Biochemist: The target is an exonuclease domain-containing protein from Tremella mesenterica, possibly a single domain of it: MSLPDINRYVALDCEMVGVRDPDRFGGQMSRAACVAIVNHYGGVLFHSYIHAPRHEVLDWRSYITGIYPGDLDNAPSLTEVQGQVFNILRGKIIVGHSVNQDLDALGFTAPASILRDVATYRPFLFDGQLRSLRDLARNILGRSIQVGVHDPVEDAQASMDIFLAVRRAYEKSVSNGNLSAFYSQGFELSDC

The starting minibinder is: MDEELLEKIEENEAFARNAYYYARQGIITPEEAIELLFLFAENPEEAEERVVAFLSRYFRRRRR

Co-folded model of the target and the binder:
Amino acid sequence: MSLPDINRYVALDCEMVGVRDPDRFGGQMSRAACVAIVNHYGGVLFHSYIHAPRHEVLDWRSYITGIYPGDLDNAPSLTEVQGQVFNILRGKIIVGHSVNQDLDALGFTAPASILRDVATYRPFLFDGQLRSLRDLARNILGRSIQVGVHDPVEDAQASMDIFLAVRRAYEKSVSNGNLSAFYSQGFELSDC
Amino acid sequence: MDEELLEKIEENEAFARNAYYYARQGIITPEEAIELLFLFAENPEEAEERVVAFLSRYFRRRRR
């Protein structure tokens, strides 16, 4: 069983704001407002806010995100960020915590074979329930994260370090059973 | 510079830091942590399987 080259791993995390869900009356959905990508050393490959018009945001979630009205006014467009993120993610194995949600918010579709999600890794569950990134970082790394507002660089670094602590065991579990890819509209990342 | 060797050195450093933390927290004994360090050098897959095993037991006893 071949272990992927460690340089193929990147970790990704987003901060999200709440916007109107166009497909559900009275509904709210998450929109990516900030994204960070780190390499296996924890070095920052990309870190950017993402433009959202003020009138489209229903809930800035400032207590969690640290993002207030006006902060996104001069940020790059989602389309610009998508292009930059795609160039970084193509050919990579993507590490994160509930990382499908981050990818969905950025408009990407990725097959399960290129995802490494520390939230759903079975040995970390309690009674079938997911653990927060904060709890995993504390218990596995001895690291306190998200003490104040969430920082996507800090969160991506934690997800990476948690994954790397069990990388070989995780990869063995992936080799024994692959999950089917789930499509959404957007950019498509290929299997490696 | 041999990038492959530097990557192995960093990987061993990260594993050792984690093993130290597990011992300091009482999740494993210091003797077990030292054994894991030697095992990781020879058979990192087996060392990680042991880490997963004791973390799984630890997590099953803790909601948080």

Structural biologist: All structures and binding outcomes here are computed predictions, not experimental measurements.

Biochemist: The first mutant changes binder Pro44 to Asp and Glu48 to Met. Both original residues touch target Arg168. Glu48 also forms a salt bridge with it, rests against target Val166 and hydrogen-bonds to the backbone of Arg167, Arg168 and Ala169. True or false: relative to the start, these swaps would be predicted to favor binding.

Structural biologist: False; they are predicted to disfavor it strongly, and no reliable bound arrangement emerges. Methionine cannot reproduce glutamate's polar network, a plausible cause, though losing the proline may also matter.

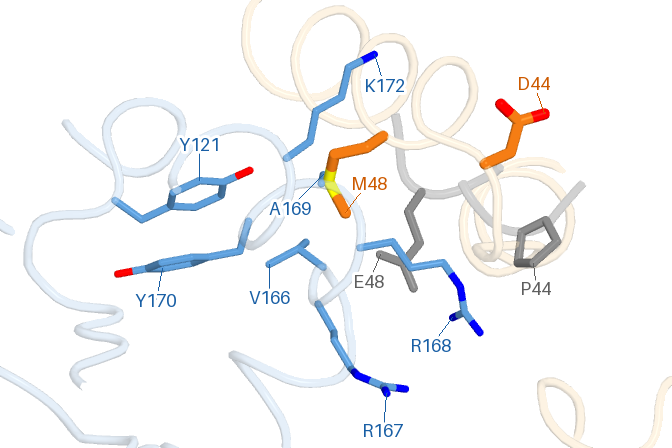
Binder Pro44 to Asp and Glu48 to Met, overlaid on the earlier pose near target Arg168, with old side chains gray, new ones orange and target residues blue. Only one of the repeated predictions is pictured each time, with dashes for its possible hydrogen bonds; some don't hold up in repeat predictions, and the text doesn't count them.

Biochemist: Next are binder Glu7 to Asp and Tyr22 to Ser. In the first helix, Glu7 hydrogen-bonds to target Asn7 near the like-charged Asp5, and Tyr22 leans on target Ile140. Is this mutant expected to bind less well than the start?

Structural biologist: Yes, predicted binding is much weaker. Asp7 only grazes target Tyr41, Ser22 has no lasting contact, and binder Arg64 loses its backbone hydrogen bond to target Asn139. Both replacements may simply be too short.

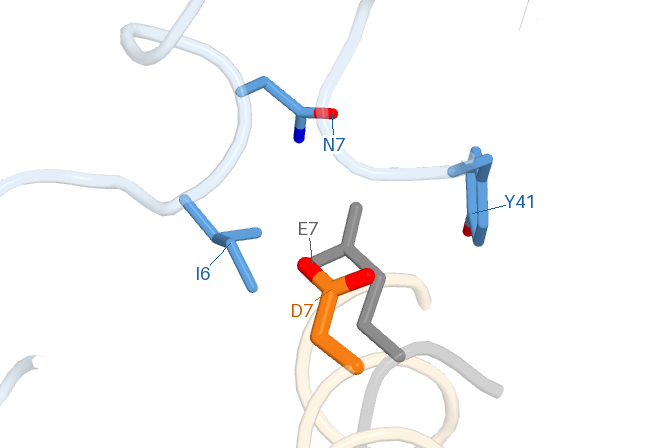
Binder Glu7 to Asp, with target Ile6, Asn7 and Tyr41.

Biochemist: Binder Ala14, in the first helix, has no stable partner, while Ser56, in the third, touches target Pro123. After Ala14 to Arg and Ser56 to Ala, is it predicted to bind more or less avidly?

Structural biologist: More avidly, the prediction suggests, so this becomes the current lead. Arg14 reaches target Leu164, and Ala56 keeps the proline contact. Arginine's long hydrocarbon stem may add packing, and alanine suits both a helix and a nonpolar neighbor, so either could help.

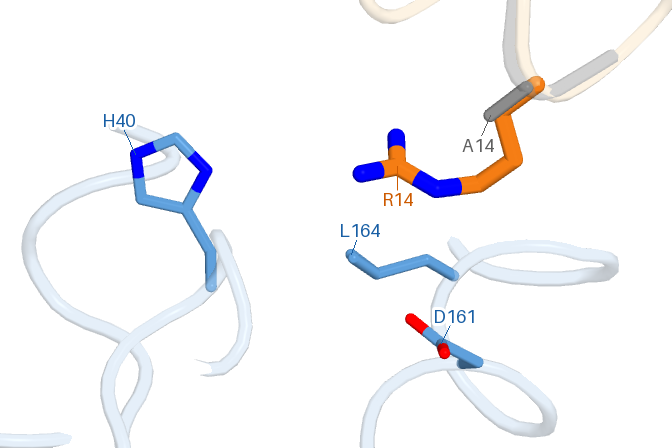
Binder Ala14 to Arg, with target His40, Asp161 and Leu164.

Biochemist: Now take binder Glu10 to Arg and Tyr21 to Leu. Glu10 lies against target Tyr41; Tyr21 covers target Ile140, Leu141 and Gly142 and hydrogen-bonds to the Arg138 backbone. Is this modelled as a stronger or weaker binder than the current lead?

Structural biologist: Stronger, as modelled, and both swaps carry forward. Arg10 still meets Tyr41, Leu21 retains Leu141 and Gly142, and binder Gln25 gains a hydrogen bond to the target's Asn139 backbone. Binder Glu7 loses its bond to Asn7 but also its proximity to Asp5. Less repulsion might contribute, while leucine seems sufficient for its nonpolar patch.

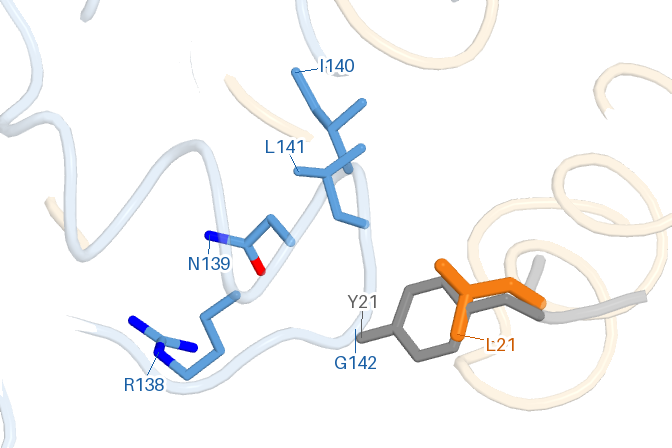
Binder Tyr21 to Leu, with target Arg138 through Gly142.

Biochemist: Consider binder Phe40 to Asp and Glu48 to Trp. Phe40, in the second helix, only brushes target Arg168, whereas Glu48 holds that arginine and the surrounding backbone. Is this mutant predicted to bind more tightly than the current lead?

Structural biologist: No; predicted binding is far weaker, with no convincing placement on the target. Tryptophan probably fits that polar site poorly, as methionine may have, although replacing Phe40 could also destabilize the binder's fold.

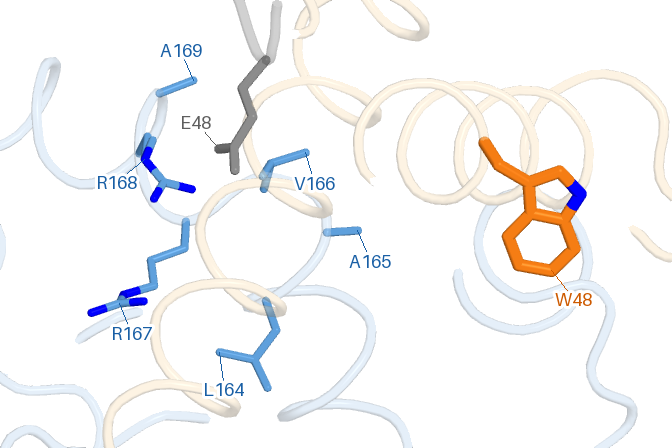
Binder Glu48 to Trp, overlaid on the earlier pose beside target Leu164 through Ala169.

Biochemist: Binder Glu11 forms a salt bridge with target Arg168, and the backbone of the binder's terminal Arg64 hydrogen-bonds to target Arg138 and Asn139. Should I prioritize Glu11 to Gln with Arg64 to Leu?

Structural biologist: No, deprioritize it; predicted binding falls. Gln11 keeps a hydrogen bond to Arg168 without the charge pairing, and Leu64 shifts to target Phe126, Gln129, Leu130 and Arg131. The new packing apparently fails to repay the lost polar interactions.

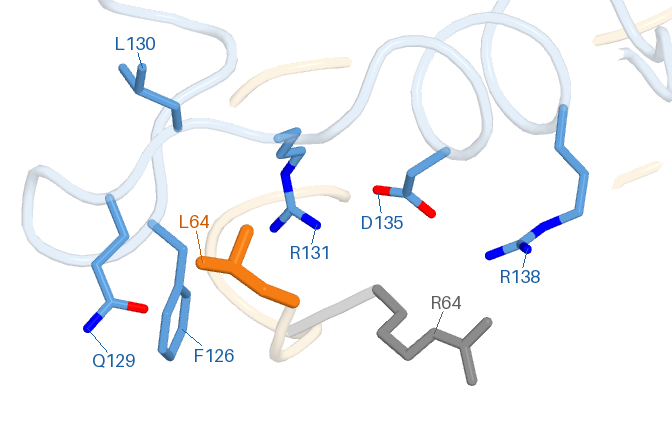
Binder Arg64 to Leu, with target Phe126, Gln129, Leu130 and Arg131.

Biochemist: In the binder's third helix, Glu45 pairs with target Lys172 and Ala56 sits against target Pro123. True or false: relative to the current lead, Glu45 to Arg with Ala56 to Leu would be expected to favor binding.

Structural biologist: False; a large loss is predicted, and the bound position becomes uncertain. Arg45 would bring positive charge toward target Arg168 and Lys172, while leucine could crowd the proline. Either might be responsible.

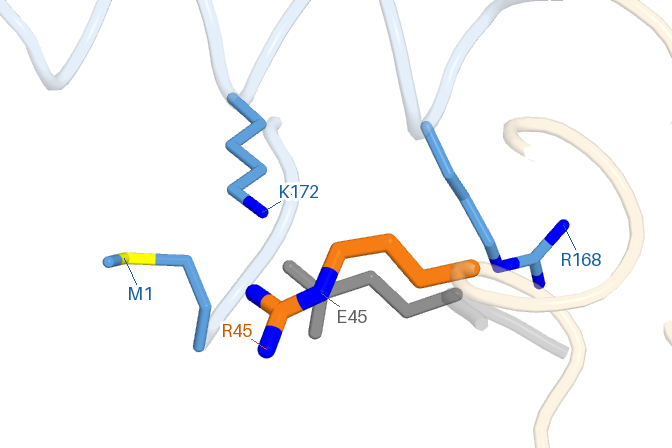
Binder Glu45 to Arg, with target Met1, Arg168 and Lys172.

Biochemist: What about binder Arg60 to Tyr and Arg64 to Gln? Arg60 skims target Phe126 and Arg131, and Arg64 has its backbone bonds to target Arg138 and Asn139. Would this be expected to bind less well than the current lead?

Structural biologist: Yes, computed binding is weaker. Tyr60 settles against Phe126, but Gln64 makes only a glancing contact with that ring. The aromatic packing may not compensate for releasing the end of the tail.

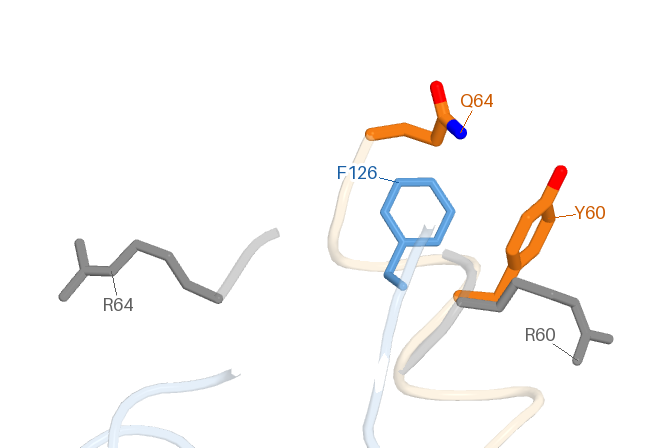
Binder Arg60 to Tyr and Arg64 to Gln near target Phe126, with the old binder overlaid on the new pose.

Biochemist: Binder Glu45 pairs with target Lys172, and Glu48 with target Arg168 and the nearby backbone. After Glu45 to Asp and Glu48 to Gln, is modelled binding more or less avid?

Structural biologist: More avid, by prediction, making this the current lead. Asp45 takes over the salt bridge to Arg168. Gln48 keeps the packing and backbone hydrogen bonds and adds one to the backbone of target Ala165. An amide can donate as well as accept hydrogen bonds, which may suit this site, but the two swaps' contributions cannot be separated.

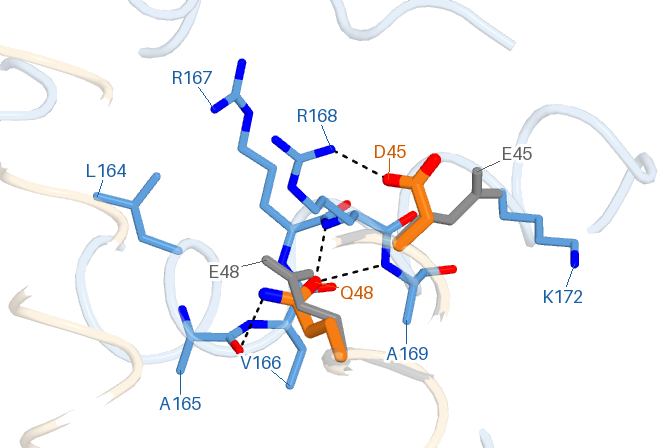
Binder Glu45 to Asp and Glu48 to Gln, with target Leu164 through Ala169 and Lys172.

Biochemist: Next come binder Glu49 to Met and Arg63 to Ile. Glu49 makes a salt bridge with target Lys172; Arg63 contacts target Phe126 and bonds through its backbone to target Arg131. Is predicted binding stronger or weaker than for the current lead?

Structural biologist: Weaker, as computed. Met49 touches target Ala169 and Lys172, and Ile63 stays on Phe126, but the salt bridge disappears, as do the backbone bonds from binder positions 63 and 64. Nonpolar contact seems a poor substitute here.

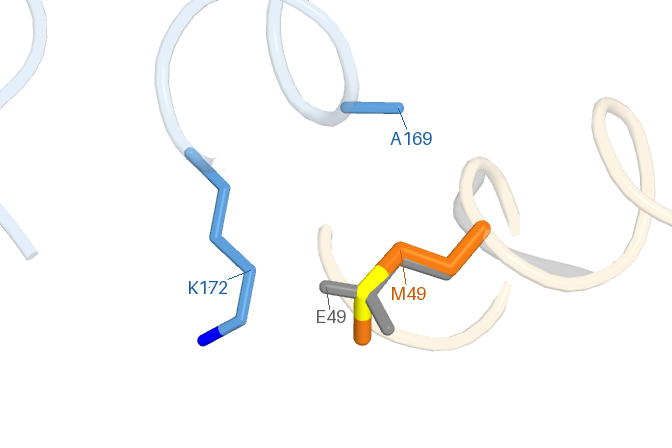
Binder Glu49 to Met, with target Ala169 and Lys172.

Biochemist: Binder Gln25 now hardly reaches target Arg138 and Asn139. Binder Phe59 nestles among target Phe124, Arg131, Asn139 and Ile140, with its backbone bonded to Arg131. Is the Gln25 to Lys, Phe59 to Leu mutant expected to bind more tightly?

Structural biologist: No, predicted binding is essentially unchanged, so the current lead stays. Leu59 keeps those contacts except Ile140, which binder Leu55 picks up, while binder Lys25 and Tyr58 lean on Asn139. These additions may offset the smaller side chain.

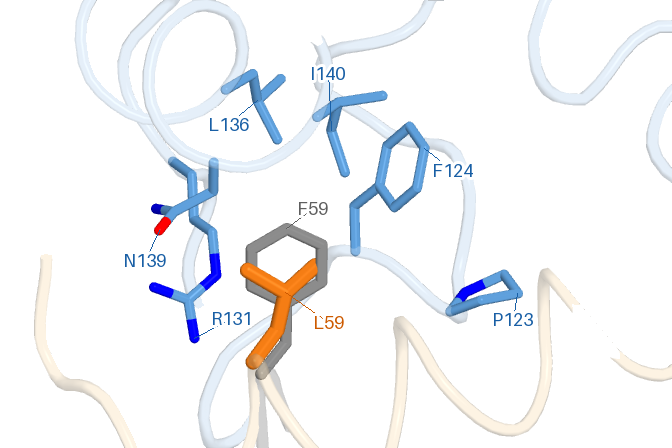
Binder Phe59 to Leu, with target Phe124, Arg131, Asn139 and Ile140.

Biochemist: Suppose binder Phe59 to Leu, in that same pocket, comes with Tyr58 to Trp. In the current lead, Tyr58 just grazes target Asn139. Should I prioritize this pair?

Structural biologist: No, binding is expected to fall. Trp58 rests on Asn139 and Leu59 makes the same contacts as before, but binder Arg63 and Arg64 lose backbone bonds to target Arg131 and Asn139, respectively. Tryptophan may displace the tail, although leucine also lacks its earlier companion, Lys25.

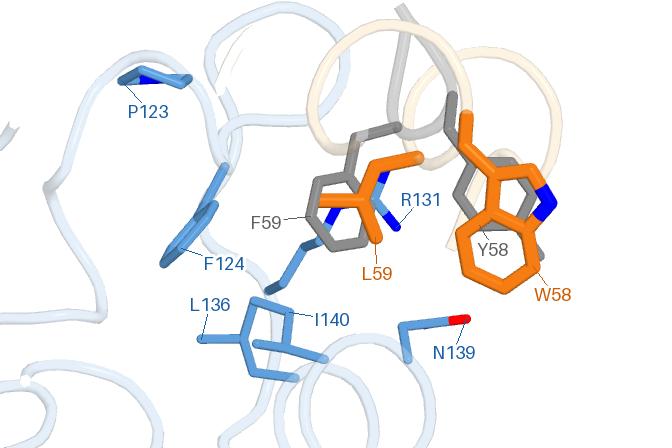
Binder Tyr58 to Trp and Phe59 to Leu, with target Phe124, Arg131 and Asn139.

Biochemist: Binder Glu3 scarcely meets target Tyr41, while Tyr22 lies against target Ile140 and hydrogen-bonds to its backbone. True or false: relative to the current lead, Glu3 to Met with Tyr22 to Glu would be predicted to favor binding.

Structural biologist: False; modelled binding drops sharply, leaving no trustworthy complex to inspect. I suspect the exchange of an aromatic ring for a charge beside isoleucine, though Met3 cannot be excluded.

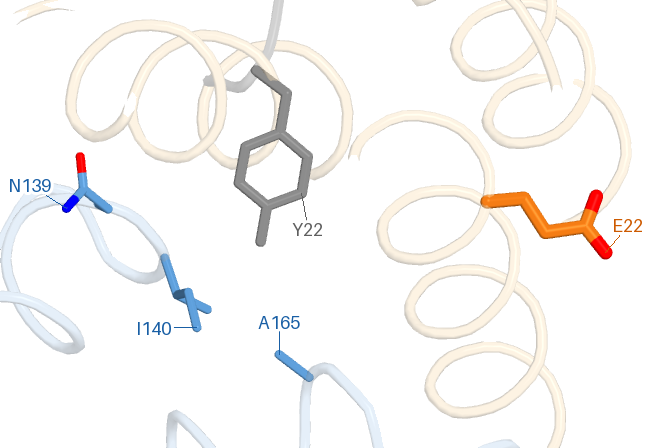
Binder Tyr22 to Glu, overlaid on the earlier pose near target Asn139, Ile140 and Ala165.

Biochemist: Another mutant combines binder Glu3 to Trp with Val52 to Tyr. Glu3 has that marginal contact, and Val52 sits among target Tyr121, Pro123, Val166 and Ala169. Is it expected to bind more poorly than the current lead?

Structural biologist: Yes, predicted binding is far poorer, with no well-defined docking. Valine appears to fill a snug nonpolar hollow that tyrosine would overfill, though the effect of Trp3 is unresolved.

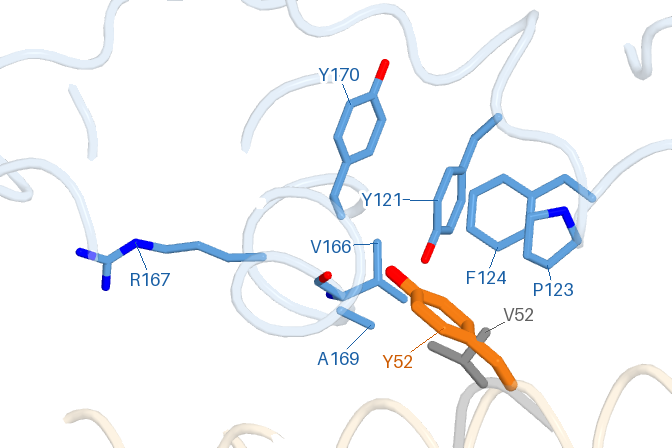
Binder Val52 to Tyr, overlaid on the earlier pose among target Tyr121, Pro123, Val166 and Ala169.

Biochemist: Binder Arg10 hydrogen-bonds to target His40 and lies along Tyr41, while binder Glu11 pairs with target Arg168. After Arg10 to Lys and Glu11 to Arg, is it expected to bind more or less avidly?

Structural biologist: Much less avidly, according to the prediction. Lys10 merely brushes Tyr41, and Arg11 faces the like-charged Arg168. Binder Glu7 also leaves target Ile6, and binder Gln48 loses its bond to the target's Arg167 backbone. Repulsion and lost hydrogen bonds probably both contribute.

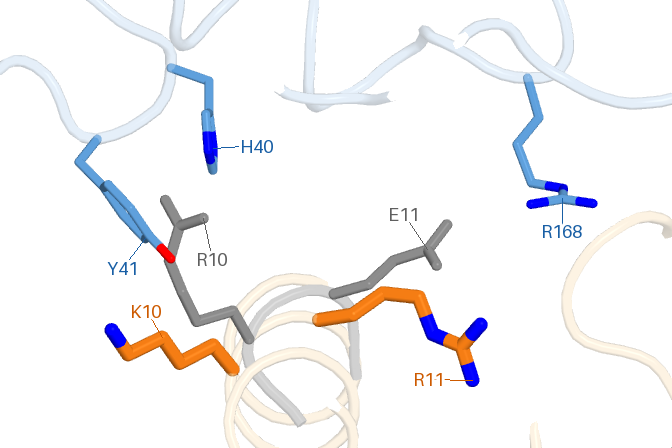
Binder Arg10 to Lys and Glu11 to Arg, with target His40, Tyr41 and Arg168.

Biochemist: Take binder Tyr22 to Ile and Asp45 to Glu. Tyr22 holds target Ile140 by packing and a hydrogen bond, and Asp45 pairs with target Arg168. Is this modelled as stronger or weaker than the current lead?

Structural biologist: Far weaker, by prediction. Ile22 hardly reaches target Asn139 and Ile140, and Glu45 touches Arg168 but pairs with target Lys172. Binder Leu21, Gln48 and Arg64 each lose an interaction, despite new packing by binder Asn18 and Leu55. Since earlier leads accommodate Glu45, losing tyrosine seems the likelier main cause.

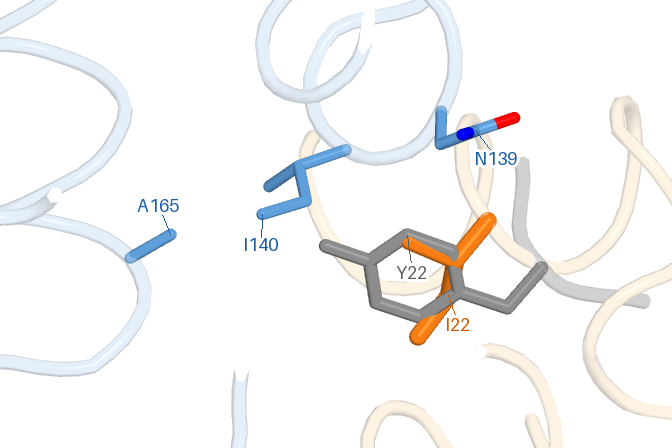
Binder Tyr22 to Ile, with target Asn139, Ile140 and Ala165.

Biochemist: Which design comes out best overall?

Structural biologist: The one carrying Glu10 to Arg, Ala14 to Arg, Tyr21 to Leu, Glu45 to Asp, Glu48 to Gln and Ser56 to Ala. It is predicted to bind far better than the start, with a confidently modelled interface. Its sequence is: MDEELLEKIRENERFARNAYLYARQGIITPEEAIELLFLFAENPDEAQERVVAFLARYFRRRRR

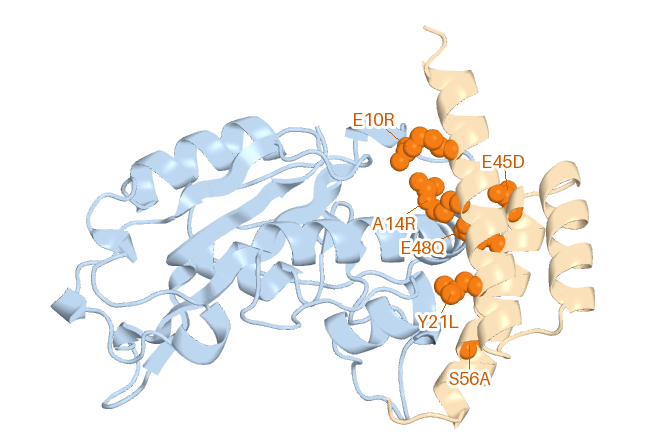
The final complex, with the target pale blue, the binder pale orange and side chains that differ from the start as orange spheres.

Biochemist: What does this target want from a binder?

Structural biologist: The predictions favor acidic binder residues facing its positive charges: Glu11 and Asp45 at target Arg168, and Glu49 at target Lys172. Alongside them, binder Gln48 hydrogen-bonds to the target backbone. Farther along the third helix, they favor compact nonpolar side chains at 52 and 56, against target Pro123, and a larger one at 59, where leucine can replace phenylalanine in one setting.

On the binder's first helix, they favor arginines at 10 and 14, reaching target His40 and Leu164, and Leu21 and Tyr22 over target Ile140 through Gly142. The arginine tail adds backbone bonds to target Arg131, Arg138 and Asn139.

They disfavor positive charge at binder positions 11 or 45, large hydrophobic residues at 48, extra bulk at 52 or 56, replacing Tyr22 and loosening the tail. Because every mutant pairs two swaps, each single-position preference remains an inference.